User: The target is the response regulatory domain of the hybrid signal transduction protein dokA from Dictyostelium discoideum.

Target sequence: YILVAEDNDINIKVVVRQLEKLGYTAIVGINGLKALEIIGSFPICLILLDCQMPQMDGFTCSTILRQIEPTGQRIPIIAMTANDSKDRCFEVGMDDYLSKPVRVDRLQKTLSDWI

Starting minibinder: DSYLDLYIDRAKEIMSTNPPDSLLYQIAKYLLYIYEIKKKLRNKEKYSPSTIRKLREELEEYRYKLEEVIEQL

Modelled complex:
Amino acid sequence: YILVAEDNDINIKVVVRQLEKLGYTAIVGINGLKALEIIGSFPICLILLDCQMPQMDGFTCSTILRQIEPTGQRIPIIAMTANDSKDRCFEVGMDDYLSKPVRVDRLQKTLSDWI
Amino acid sequence: DSYLDLYIDRAKEIMSTNPPDSLLYQIAKYLLYIYEIKKKLRNKEKYSPSTIRKLREELEEYRYKLEEVIEQL
Repeated sequence: YILVAEDNDINIKVVVRQLEKLGYTAIVGINGLKALEIIGSFPICLILLDCQMPQMDGFTCSTILRQIEPTGQRIPIIAMTANDSKDRCFEVGMDDYLSKPVRVDRLQKTLSDWI
Repeated sequence: DSYLDLYIDRAKEIMSTNPPDSLLYQIAKYLLYIYEIKKKLRNKEKYSPSTIRKLREELEEYRYKLEEVIEQL
């Protein structure tokens, strides 16, 4: 399972369709709070995390995810971001990033690097 | 399922190593409650409909409380 944390319905549909074409099952959290619930409820192998979400942005979400992760259970967190935030992504414990709009060839490569 | 148990155990560890008035402790507490309820709801056939309804109401209450704590960050 891949956790997709994204609040925009159009972006969700695009990323989910791309993941399904690549052979992955997506579980969607429409905000950071839902992502925190999902991470314990399903066998998540990677997180695609939008940096800009209402209520709890992706940077805050990543910080909390790294605090609550069980020892030996570090799940790759891949930021979905506009180009101006990549340094901050790594500071909050994200492992890599994808520039928006997400291209399927970049998504496939990034998933192969981290799964 | 073992995934919930891992996160439940981590939440308990955070609560044992942080002050009760800290934001991290409060986040871990509400996540622990949420995870415990979700674990029960995976076996909902073991419970009466009224118990399931109470569990879902408690789940919503703890989601709201978690949101309030996170807004303080």

All structures and outcomes here are predicted rather than measured, so real binding may differ.

Is binding gained or reduced with the binder edits L6Y and Y7F?

Model: Reduced, by prediction, so the starting design remains the parent, the best design so far. Binder L6 lies against target P70 and Q73, while the bulkier Y6 keeps only P70. Binder F7 retains the tyrosine's contacts with target I39, G40 and P70. That hints at position 6, but this step cannot separate the edits.

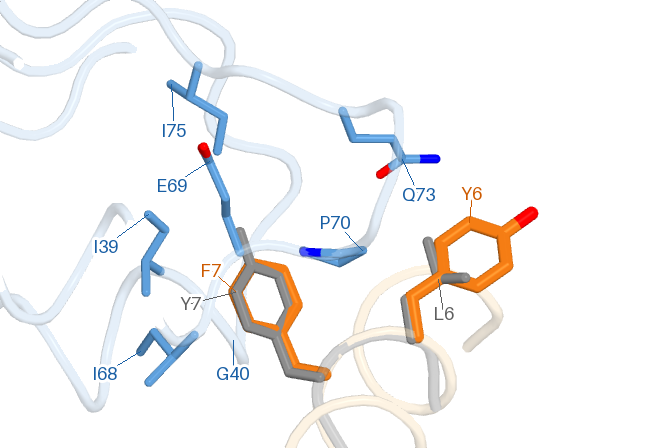
L6Y and Y7F near target I39, G40, P70 and Q73, with old side chains gray, new ones orange and target residues blue. Each close-up shows one of several predicted models, with close polar atoms joined by dashes; some don't hold up in repeat predictions, and the text doesn't count them.

User: Does the variant with Y3Q and R42A outperform the parent at binding?

Model: No, they are predicted to perform alike, and the parent stays. Binder Y3 rests on target P43, whereas Q3 hydrogen-bonds to the backbone of target I39 and F42. Alanine gives up binder R42's hydrogen bond to the target S41 backbone. A gain and a loss may cancel, or neither may matter much.

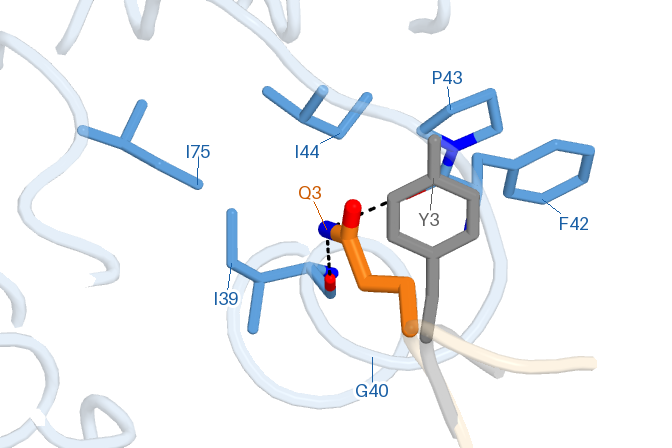
Y3Q beside target I39, F42 and P43.

User: Would K38H tighten or loosen the grip on the target?

Model: Tighten it, in the model, so K38H joins the parent. On the binder's second helix, K38 only grazes target E37 and S41. Histidine settles against both and hydrogen-bonds to E37. Its compact polar ring probably fits here better than a flexible lysine. Elsewhere, binder Y3 gains a hydrogen bond to the target I39 backbone, and binder I70 shifts from target I64 to L33.

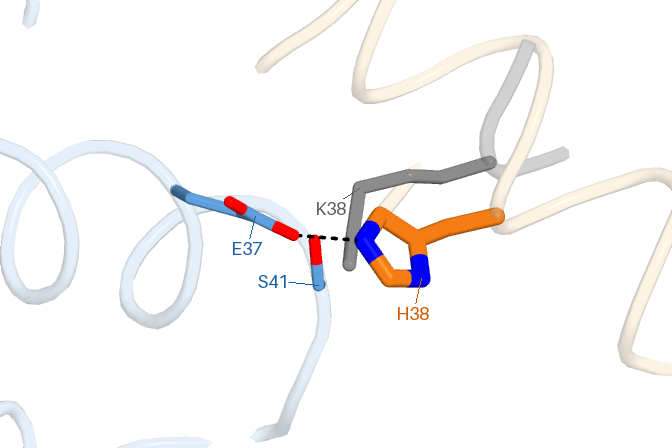
K38H with target E37 and S41.

User: Does Y3M cost us anything in binding?

Model: No cost is predicted, but no gain either, so the parent stays. Binder Y3 bonds to the target I39 backbone and touches target F42, P43 and I75. Methionine merely brushes target Q73, which suggests the tyrosine's contacts add little overall.

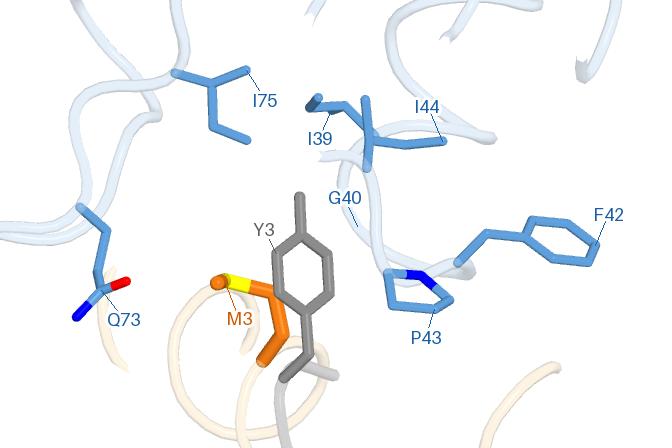
Y3M near target I39, F42, P43, Q73 and I75.

User: Is binding gained or reduced with L31M and E67Y?

Model: Predicted binding is reduced, and both edits are dropped. Binder L31 spans the hydrophobic target residues L36 and I68, while methionine keeps only L36. On the third helix, Y67 still meets target Q55 but lacks the glutamate's hydrogen bond to it and its contact with target L33. Either edit could be responsible.

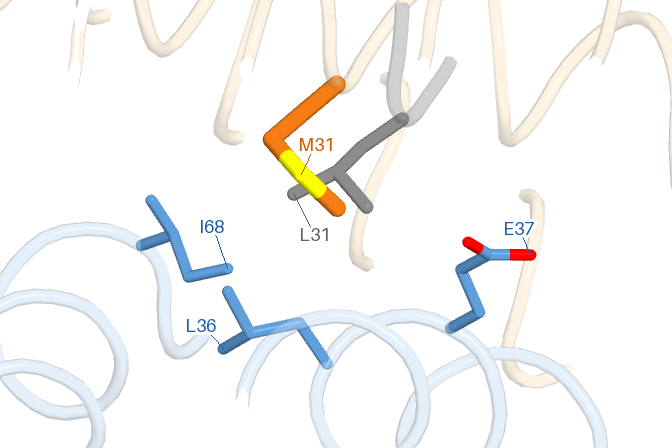
L31M beside target L36, E37 and I68.

User: Does the Y3R variant outperform the parent?

Model: No, their computed binding is alike, so Y3 stays. Arginine reaches target I75 but loses the bond to target I39 and the contacts with F42 and P43. This position seems tolerant of quite different chemistry.

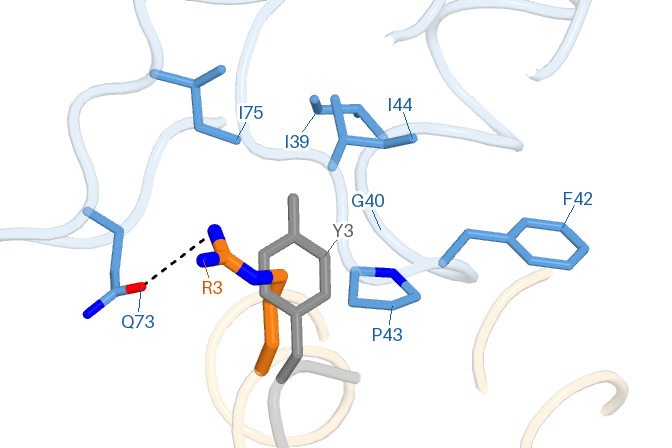
Y3R near target I39, F42, P43 and I75.

User: Would L24N with Y35L tighten or loosen the grip?

Model: Loosen it greatly, by prediction, so neither is kept. Binder N24 replaces the leucine's nonpolar contact with target Q67 with a hydrogen bond. Binder Y35 hydrogen-bonds to the target L36 backbone and lies across target E37 and G40, but the shorter leucine makes no lasting contact. That loss looks the likelier cause, though this step does not isolate it.

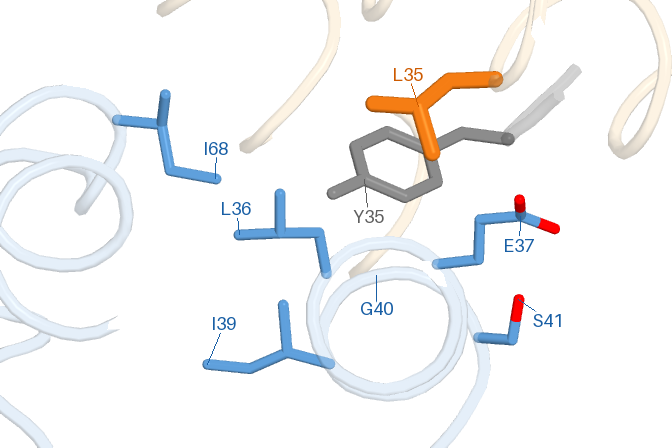
Y35L with target L36, E37 and G40.

User: Do L6M and I70V cost us any binding?

Model: No, binding is expected to hold, and the parent is unchanged. Binder M6 meets target P70 and Q73 as leucine does, and V70 keeps the isoleucine's contacts with target L33 and M56. Similar hydrophobic side chains appear to serve equally well.

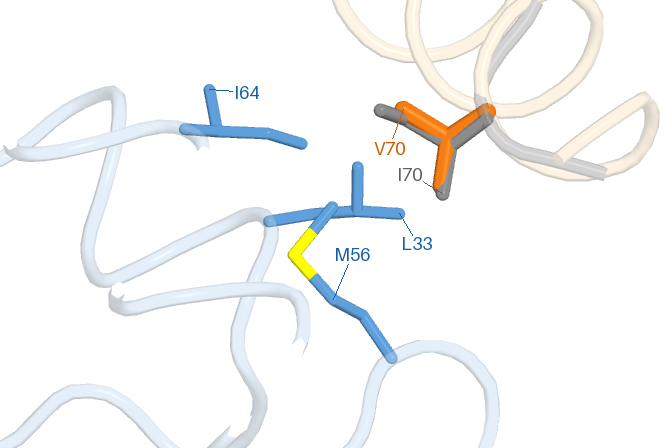
I70V near target L33, M56 and I64.

User: Is binding gained or reduced with Y35I?

Model: Sharply reduced in the prediction, so Y35 stays. Isoleucine touches target G40 but loses target E37 and has no hydroxyl to offer the L36 backbone. Binder L31 also leaves target I68. This single edit shows that position 35 matters, probably through the tyrosine's reach, flat ring and hydrogen bond.

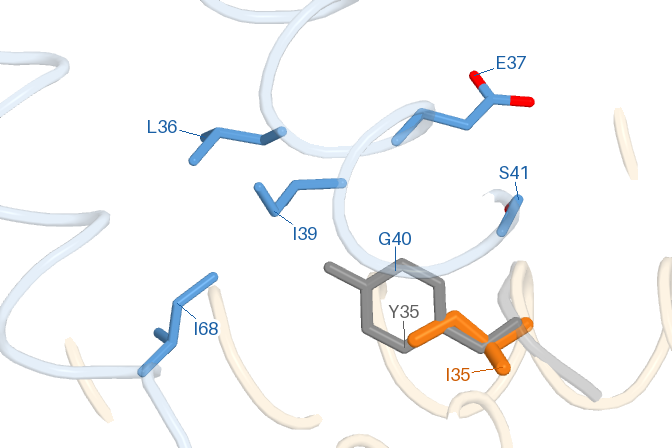
Y35I with target L36, E37, G40 and I68.

User: Does Y7F alone outperform the parent?

Model: No, the two are modelled to bind alike, and Y7 stays. Either ring sits against target I39, G40 and P70, so the hydroxyl seems dispensable. This points toward L6Y as the trouble in the first step, although the parent now differs.

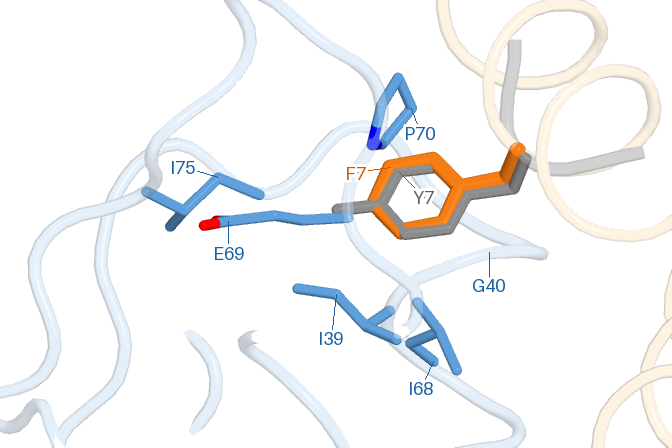
Y7F beside target I39, G40 and P70.

User: Would Y35K with E67L tighten or loosen the grip?

Model: They are predicted to loosen it, and both are dropped. Binder K35 hydrogen-bonds to the backbone of target L36 and I39 but lacks the ring's contacts with E37 and G40. Binder L67 still touches target L33 and Q55, without the hydrogen bond to Q55. Lysine's backbone bonds may explain why the loss is milder than with Y35I, but the paired edit leaves that uncertain.

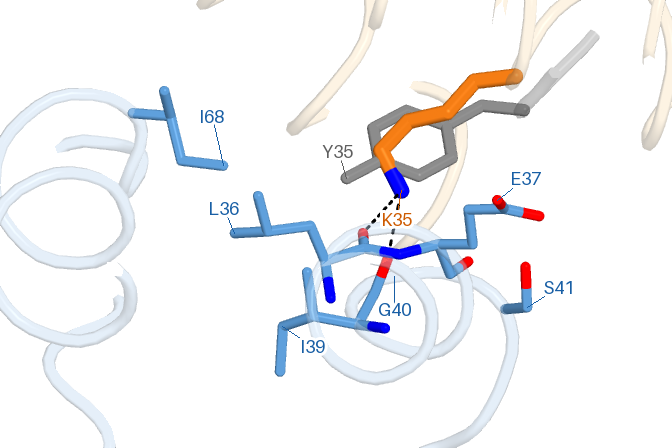
Y35K with target L36, E37, I39 and G40.

User: Do Y3L and Y35L cost us anything?

Model: Yes, much of the predicted binding is lost, so the parent stays. Binder L3 trades the tyrosine's contacts for target Q73, while L35 loses the bond to target L36 and only skims E37. Since position 3 tolerates other edits and Y35I alone is costly, Y35L is the likely cause.

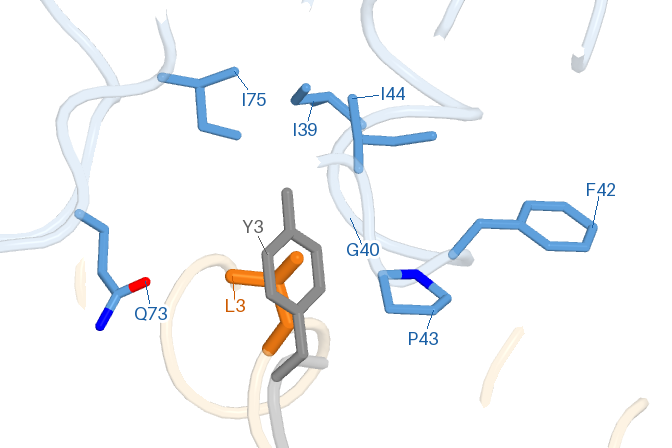
Y3L near target I39, F42, P43 and Q73.

User: Is binding gained or reduced with R63N?

Model: Neither; it is about unchanged in the model, and R63 stays. Binder R63 forms a salt bridge with target E37 but also sits near the positive target K34. Asparagine hardly reaches E37, so losing attraction and repulsion together may even out.

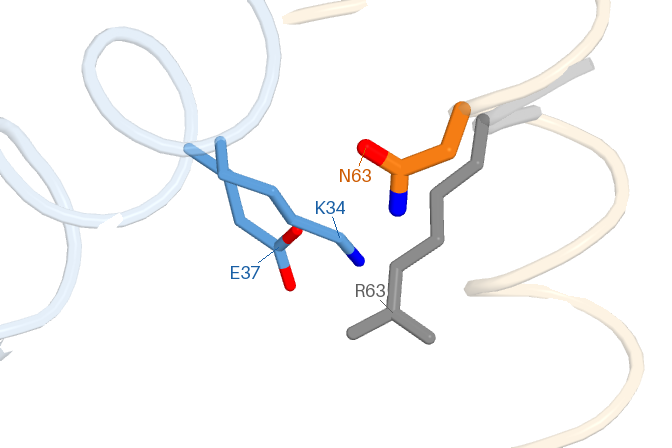
R63N with target K34 and E37.

User: Does the L4Q variant outperform the parent?

Model: Yes, it is predicted to bind better and becomes the parent. On the first helix, L4 leans on target G40 and S41. Glutamine stays against S41 and hydrogen-bonds to its backbone. An amide plausibly suits this exposed backbone at the end of a target helix, where leucine's side chain cannot form such a bond.

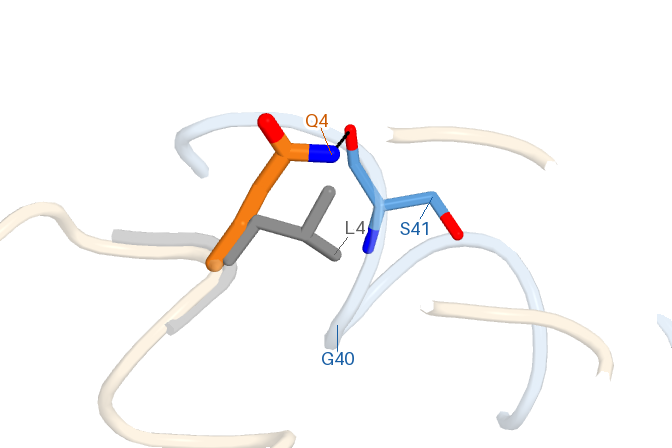
L4Q beside target G40 and S41.

User: Would L6M tighten or loosen the grip?

Model: Neither, by prediction, so L6 stays. Both side chains cover target P70 and Q73, consistent with a flexible or branched aliphatic residue sufficing against this loop.

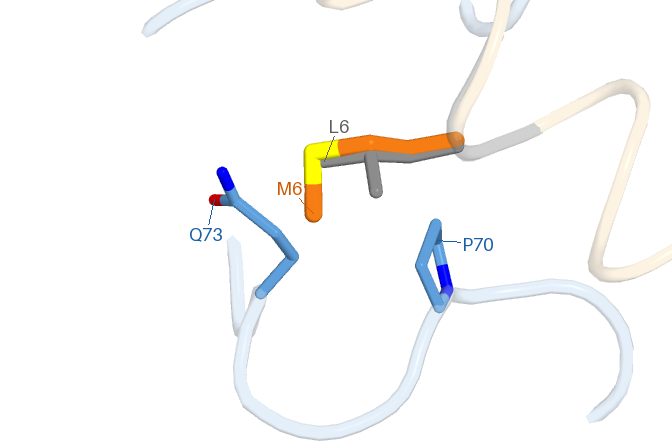
L6M with target P70 and Q73.

User: Do Y3Q and L23H cost us any binding?

Model: No, predicted binding improves, and both join the parent. Binder Y3 lies along the target loop around P43, bonding to the backbone of I39 and I44. The slimmer Q3 bonds to the backbone of target F42 and I44, and binder Q4 moves its hydrogen bond from target S41 to F42. Binder position 23 has no stable target contact before or after. The neighbouring glutamines may cooperate, but an indirect effect of L23H cannot be excluded.

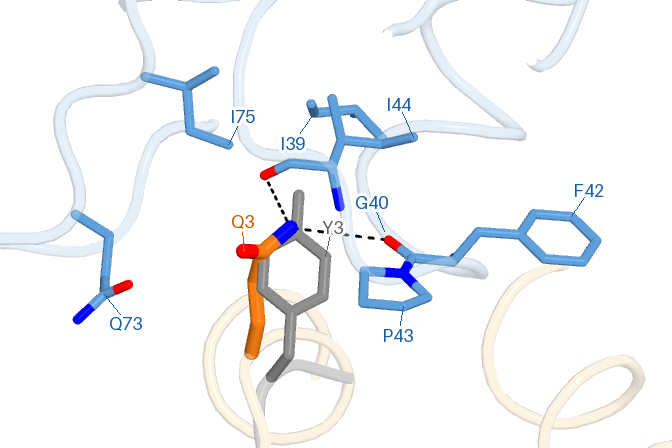
Y3Q near target I39, F42, P43 and I44.

User: Is binding gained or reduced with Q4P and Y35A?

Model: Greatly reduced, as computed, so neither is kept. Binder P4 touches target S41 and F42 but cannot donate the glutamine's hydrogen bond. Binder A35 loses the bond to target L36 and scarcely reaches G40 and S41. Both edits may contribute.

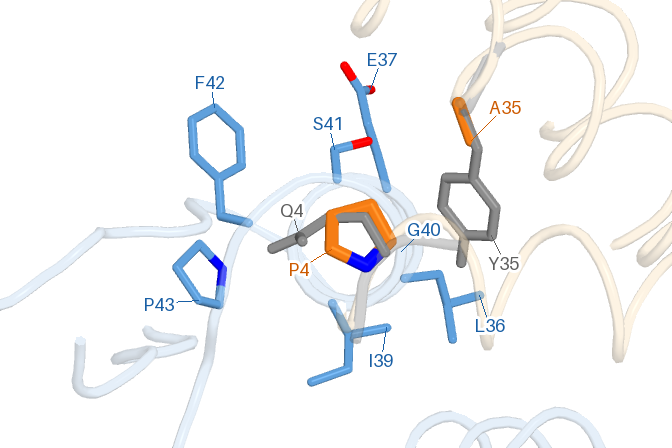
Q4P and Y35A with target L36, E37, G40, S41 and F42.

User: Does the Y35Q variant outperform the parent?

Model: No, it is predicted to underperform by a wide margin, and Y35 stays. Glutamine keeps target G40 but loses E37 and the bond to the L36 backbone. Binder Q4 also lets go of target F42. Polarity alone apparently cannot replace the tyrosine.

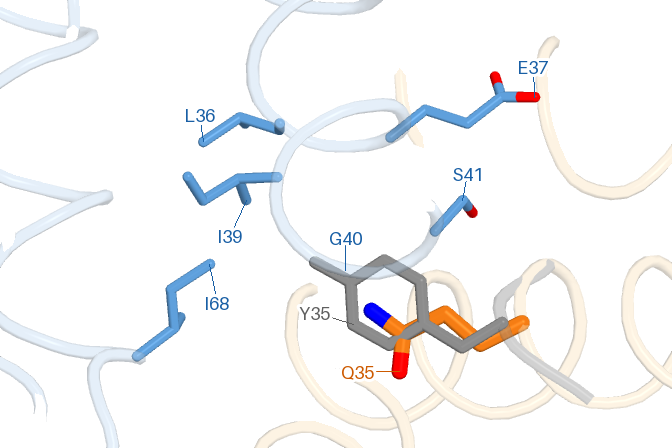
Y35Q beside target L36, E37 and G40.

User: Which design is best overall, and what does this target want from a binder?

Model: The best carries Y3Q, L4Q, L23H and K38H, and is predicted to bind far better than the start.

Final sequence: DSQQDLYIDRAKEIMSTNPPDSHLYQIAKYLLYIYEIHKKLRNKEKYSPSTIRKLREELEEYRYKLEEVIEQL

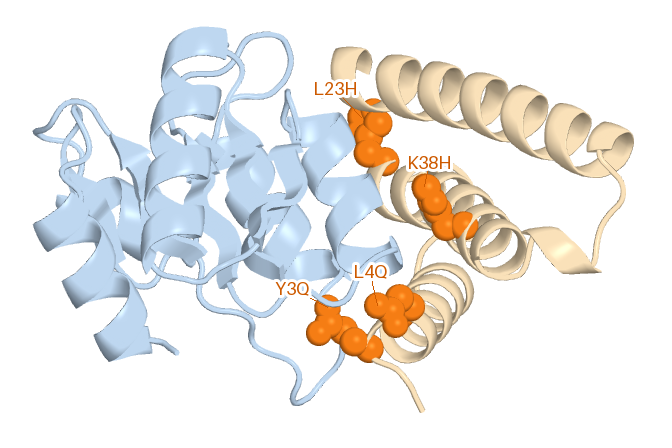
The final complex, with the target pale blue, the binder pale orange and side chains that differ from the start as orange spheres.

Above all, the predictions favor tyrosine at binder position 35, lying over target E37 and G40 and bonding to the L36 backbone. They also favor histidine at 38 against target E37 and S41, and glutamine at 4 for the target backbone around S41 and F42. Glutamine at 3 extends that bonding, though its gain appears only alongside L23H in a parent carrying Q4 and H38.

Around these, the models suggest an aliphatic residue at binder position 6 and an aromatic ring at 7, both against target P70. Binder L31 covers target L36 and I68, and isoleucine or valine at 70 covers target L33 and M56. Binder R10 bonds to the backbone of target Q67 and E69 but is untested, while the salt bridge from binder R63 seems optional.

The predictions argue against pairing L6Y with Y7F or L31M with E67Y, and most strongly against replacing Y35: every variant without it fares worse, whether the substitute is small, aliphatic, polar or charged.